Mutants of a minibinder against ribosome maturation factor RimM

The target was ribosome maturation factor RimM from Desulfuromonadales.

Target sequence: MNRSGSSLFKVGVVTGTHGLRGDLKVRTLTSGSDSLCHARFVELRPAEGGSTQRFTPARATPHKNVMLLRLQGREDINVVQEWIGAEVWMDRADLPELDEDESYWFELEGLRVIDATLGEIGVLEEMFTTPAHDIYVVRGPFGEVLVPAVEEFIKAVDFDQALLRVDLPQGLVNLEERRDPA

Starting binder: GFRISEEDYDEIREMAGSEERFQQILYAYFVPVIYPMSEEEFREWLEEFRDFFEKNPELREQLIEVKER

Binding was never measured, and all the structures and effects described here were computed predictions.

The first mutant combined I12→A in the binder's helix 1 with E58→Q in helix 4, and was predicted to bind about as well as the starting design, which remained the baseline. I12 had only grazed the target's T130, and A12 made no lasting contact. Position 58 did not engage the target as either glutamate or glutamine, so there was probably little to lose.

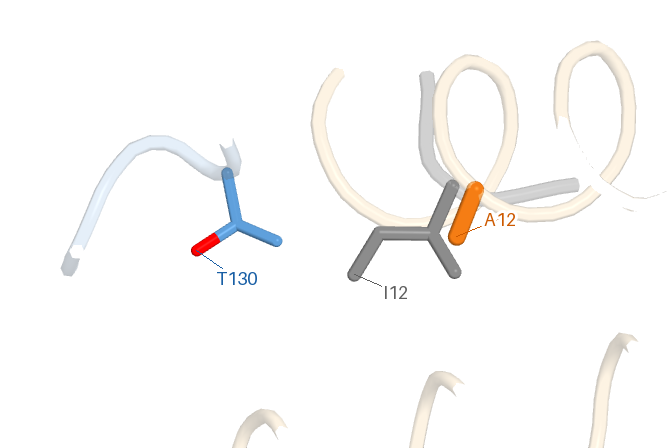
I12→A beside target T130, with the old side chain in gray, the new one in orange and the target in blue. The close-ups each come from a single predicted structure, whose polar contacts are dashed; a bond that most other predictions lack is treated as absent in the text.

D8→I, in helix 1, was computed to be unfavorable and was dropped. The aspartate had rested against the target's loop residue P131. The mutant could not be placed on the target with confidence, so there were no reliable new contacts to explain the result.

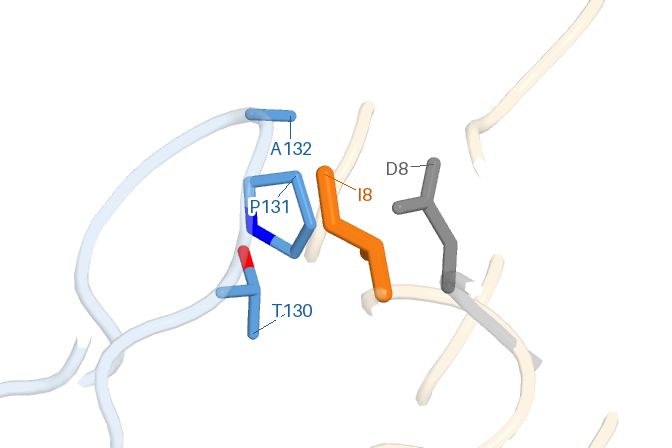
D8→I laid onto the baseline's pose, with target T130, P131 and A132.

E11→Q, a turn further along, had a neutral predicted effect and was not kept. The glutamate had leaned on target P131, whereas the uncharged glutamine only brushed target T129. Binder R21 and A28 also lost their respective contacts with target F128 and I135, apparently at little cost.

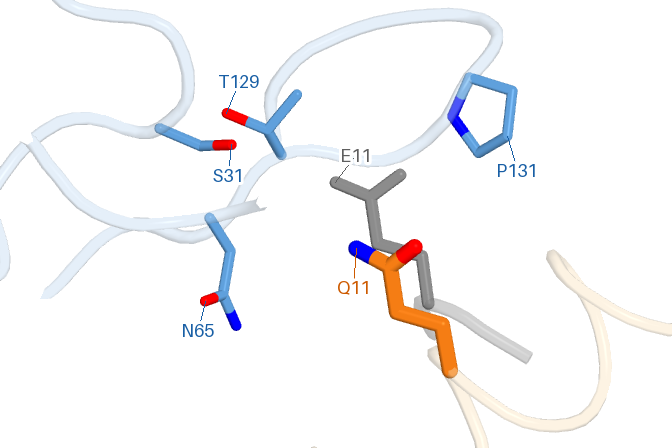
E11→Q with target S31, N65, T129 and P131.

With V66→F in helix 4, the modelled interaction got much stronger, and this mutant became the baseline. Valine had made no steady contact, but phenylalanine reached the target loop at P169 and Q170. Binder R69 also settled against Q170, while binder Y27 left target L172. Aromatic rings often stack well on proline, which may explain the gain.

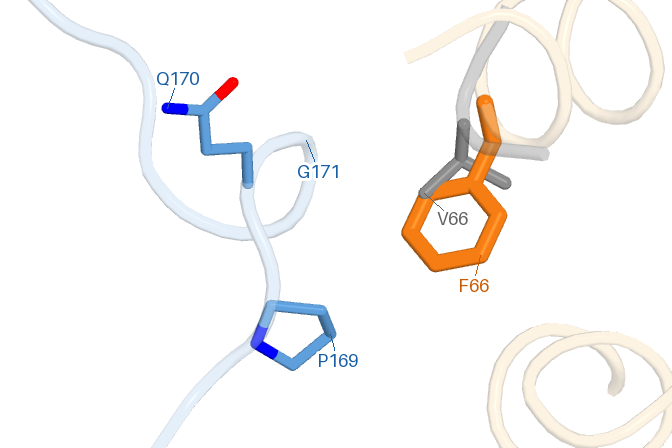
V66→F with target P169, Q170 and G171.

Y29→M, in helix 2, gave a better predicted binder and was carried forward. Tyrosine had lain against target T130 and A132, with its backbone hydrogen-bonded to target H133. Methionine kept the T130 contact and the hydrogen bond without adding a partner. The contacts alone did not explain the improvement, though a slim, flexible side chain may have fitted more easily than a ring.

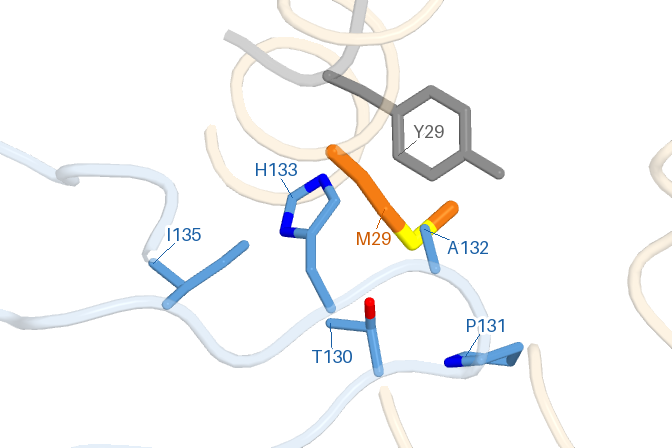
Y29→M with target T130, P131, A132, H133 and I135.

Y27→R and A28→M were tried together in helix 2, and the predicted effect was negative, so neither was kept. Binder Y27 had hydrogen-bonded to the backbone of target G171, whereas arginine found no stable partner. At position 28, alanine had touched target L146; methionine also reached target I135, P148 and L172, and its backbone bonded to H133. Meanwhile, binder Y35 came away from target F153. The lost tyrosine bond, crowding by methionine, or both could have been responsible.

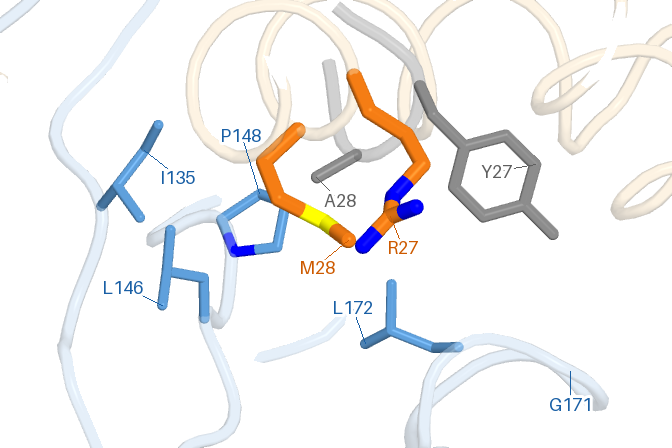
Y27→R and A28→M with target I135, L146, P148, G171 and L172.

A28→L on its own was predicted to bind worse than the baseline, and alanine stayed. Leucine retained the contact with target L146, added I135 and P148, and made a backbone hydrogen bond to H133. However, binder Y27 lost its bond to target G171, and binder R69 slipped off target Q170. Both larger residues at position 28 had thus added contacts in poorer designs, suggesting that bulk here shifted how helix 2 sat.

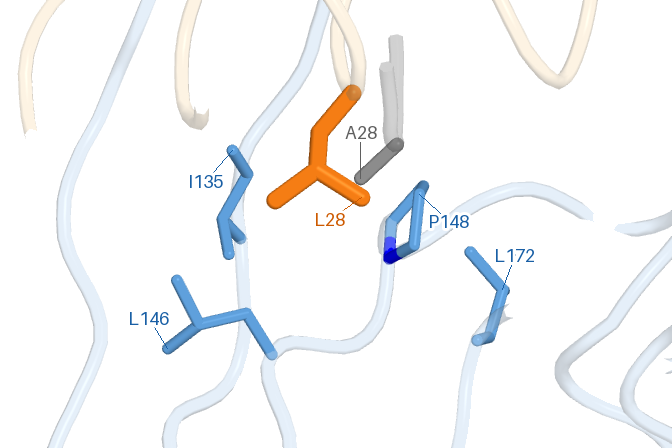
A28→L with target I135, L146, P148 and L172.

Pairing S5→D in the binder's N-terminal loop with P32→G in helix 2 was computed to be favorable, and both entered the baseline. Serine had had no steady partner, but aspartate formed a salt bridge with target K64, as did binder E7. Proline had pressed against target H133, P148, V150 and F153, while glycine only skimmed that patch, and binder Y35 gained contact with target E152. Charge pairing and extra room for the helix were both plausible causes, and this mutant could not separate them.

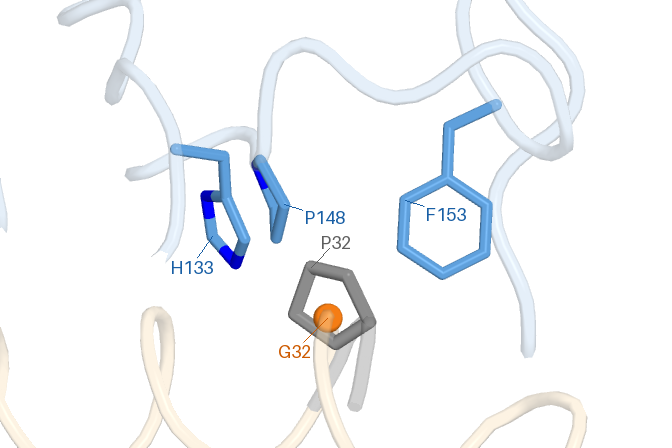
P32→G with target H133, P148 and F153, the old binder laid onto the new pose.

The reversion F66→V left the modelled interaction about the same, so the baseline kept F66. Valine gave up the ring's contacts with target P169 and Q170, while binder P36 picked up target E152. Given the large effect of phenylalanine earlier, its value seemed to depend on context. The intervening mutations may have made the binder less reliant on helix 4.

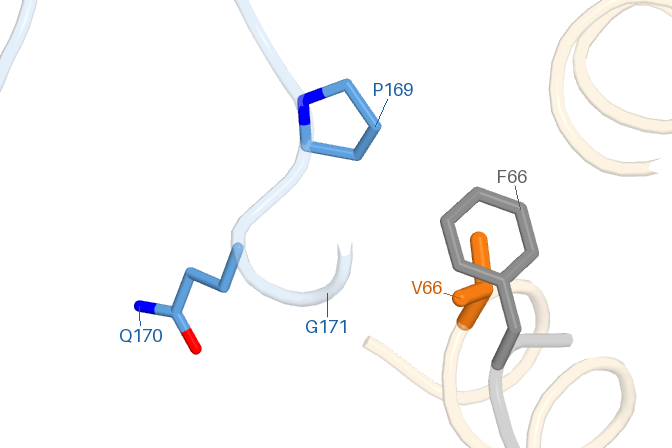
F66→V with target P169, Q170 and G171.

R69→A, at the binder's C-terminus, was computed to be neutral and was not adopted. Arginine had been only in glancing contact with target Q170 and G171, and alanine still grazed Q170. A long, charged side chain at the end of a chain is often mobile, and this one probably contributed little.

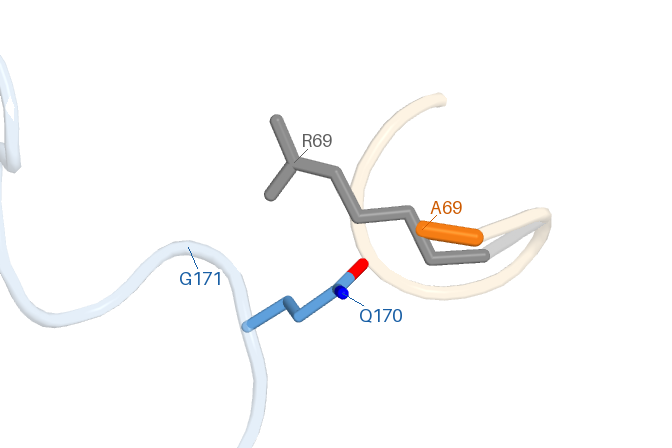
R69→A with target Q170 and G171.

The helix 2 double mutant Q24→H and V31→I was predicted to bind much like the baseline, which stood. Histidine lay against target L146, where glutamine had just brushed E144 and L146. Isoleucine covered the same hydrophobic target residues as valine, F153 and L172, so its extra carbon appeared to be tolerated. Elsewhere, the bridge from binder D5 to target K64 disappeared, as did the contact of binder F66 with target Q170.

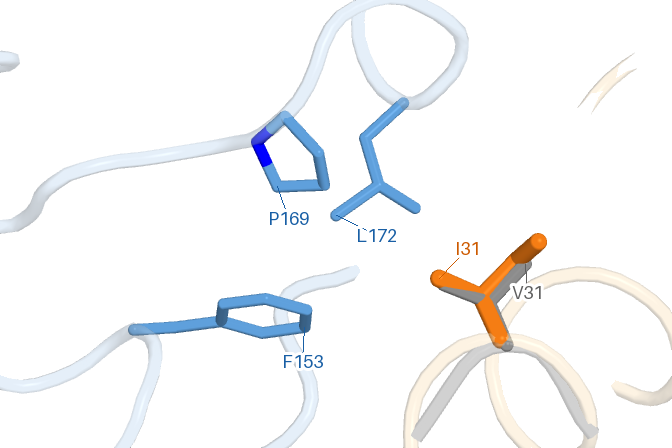
V31→I with target F153, P169 and L172.

E11→D made no appreciable difference to predicted binding, and glutamate was retained. In this baseline, binder E11 formed a salt bridge with the target's R27 and a hydrogen bond with its N65. Aspartate carried the same charge but held neither partner, presumably because it was too short. These polar contacts seemed to be worth little, as is common where water competes for them.

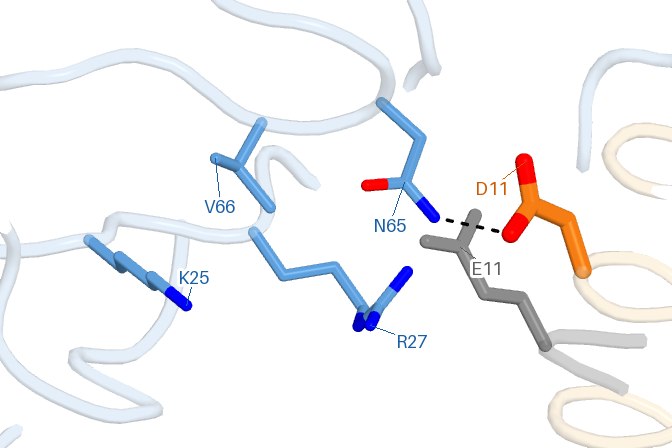
E11→D with the target's K25, R27, N65 and V66.

For E11→K together with Y35→W in helix 2, the predicted effect was also neutral, and the baseline was unchanged. Lysine reversed the charge and lost the links to target R27 and N65, and binder D5 again parted from target K64. Tryptophan occupied the same target surface as tyrosine, formed by E152, F153 and P169. Unless opposing effects cancelled, that surface accepted either aromatic residue.

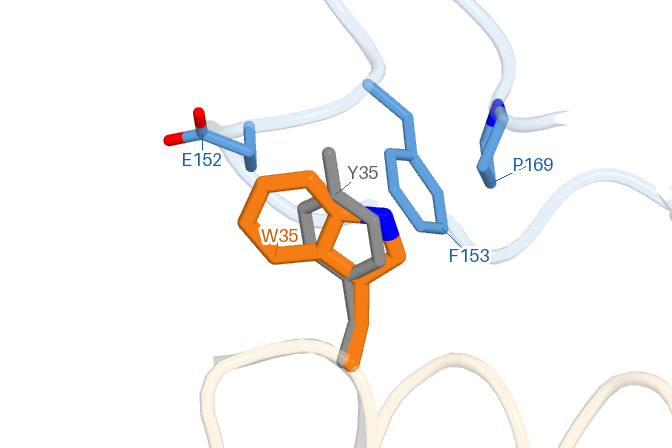
Y35→W with target E152, F153 and P169.

M29→F produced a poorer predicted binder and was discarded. Phenylalanine preserved methionine's contacts with target T130 and A132 and its backbone bond to H133, and also leaned on H133. However, binder I4 lost target P131, and binder F66 lost target Q170. Methionine had now outperformed both tyrosine and phenylalanine, consistent with a site that accommodated a flexible chain more readily than a rigid ring.

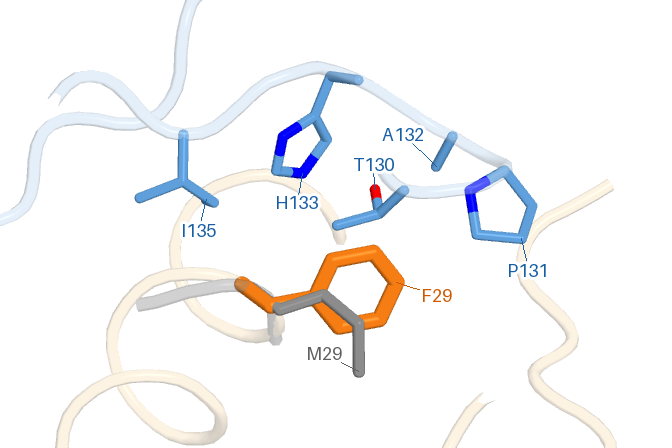
M29→F with target T130, P131, A132, H133 and I135.

With G32→L, the modelled interaction got much weaker, so glycine stayed. Leucine sat against target H133, P148, V150 and F153, the patch that proline had once covered and glycine hardly met. At the N-terminus, binder F2 and I4 came off target P131, and binder D5 lost target K64. The likely reading was that leucine acted as a wedge, making local contacts while displacing the binder elsewhere.

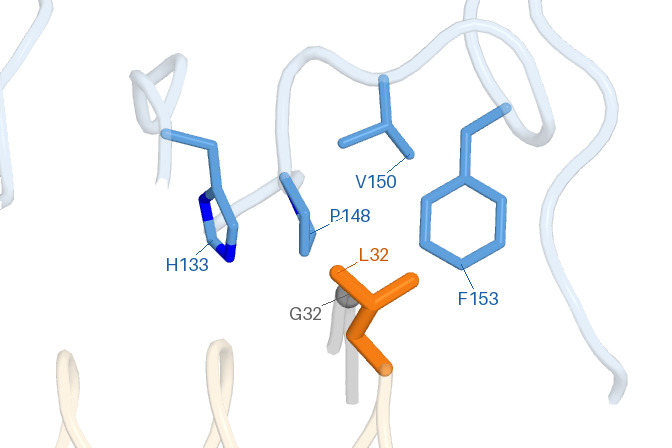
G32→L with target H133, P148, V150 and F153.

Q24→K was computed to be neither favorable nor unfavorable and was left out. Glutamine had sat at the fringe of target E144 and L146. Lysine only grazed L146 and formed no salt bridge with E144, despite their opposite charges. The bridge between binder D5 and target K64 was lost here too, without an evident penalty.

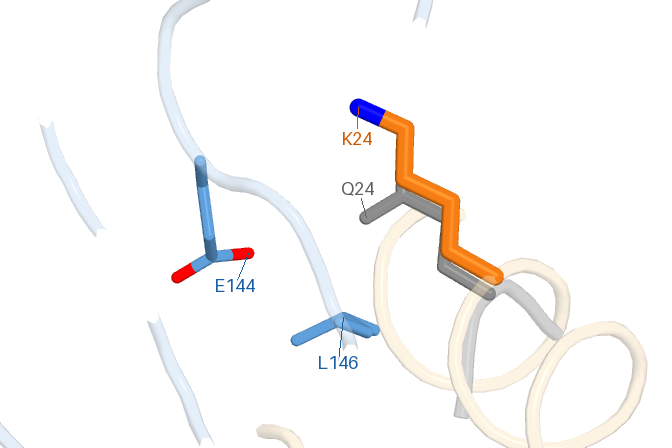
Q24→K with target E144 and L146.

G32→P combined with F66→W was predicted to bind far worse, and both were rejected. Proline returned to target H133, P148, V150 and F153, while tryptophan kept target P169 and exchanged Q170 for F153. Binder Y27 gained contact with target L172 but lost its bond to G171, and binder F2 and D5 lost target P131 and K64, respectively. The resemblance to the G32→L mutant suggested crowding at position 32, although tryptophan may have shared the blame.

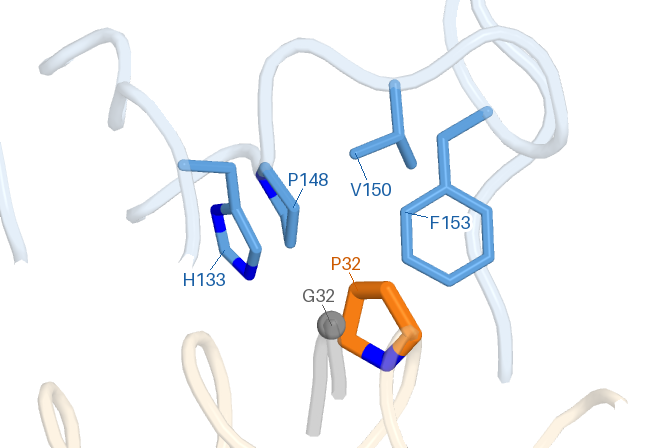
G32→P with target H133, P148, V150 and F153.

The best design overall carried S5→D, Y29→M, P32→G and V66→F. It was a far better predicted binder than the start, and its interface was modelled with confidence.

Best design: GFRIDEEDYDEIREMAGSEERFQQILYAMFVGVIYPMSEEEFREWLEEFRDFFEKNPELREQLIEFKER

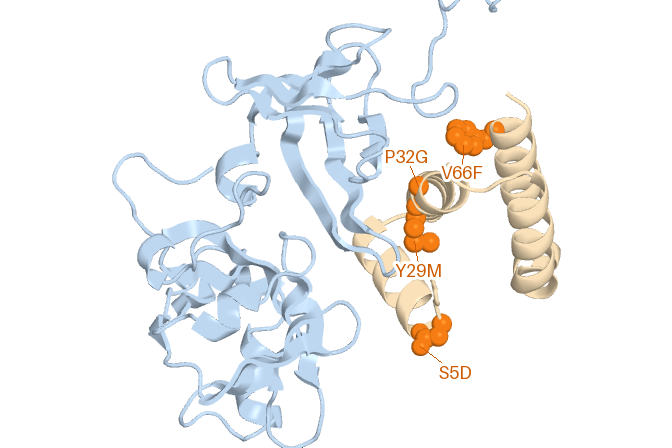
The whole final complex, with the target in pale blue, the binder in pale orange and side chains that differ from the start as orange spheres.

The predictions favored a binder that laid a mostly hydrophobic helix 2 across RimM. Binder I25 met target F128 and L146, a branched aliphatic residue at 31 met target F153 and L172, and an aromatic residue at 35 covered target E152, F153 and P169. Binder Y27 hydrogen-bonded to the backbone of target G171. Position 29 did best as methionine beside target T130, with its backbone bonded to target H133. From helix 4, phenylalanine at 66 reached target P169 and Q170, a large benefit in one background but dispensable in a later one.

Around that core, binder F2, I4 and D8 rested on target P131, and acidic residues at 5, 7 and 11 faced the target's K64 and R27. The salt bridges from 5 and 11 could be lost with little predicted cost, and the changes tried at 24 and 69 were tolerated. The predictions argued against isoleucine at 8, aromatic rings at 29, and bulk at 28 or especially 32. Where helix 2 passed over target L146 and P148, they favored alanine at 28 and glycine at 32, even though larger side chains touched more of the target.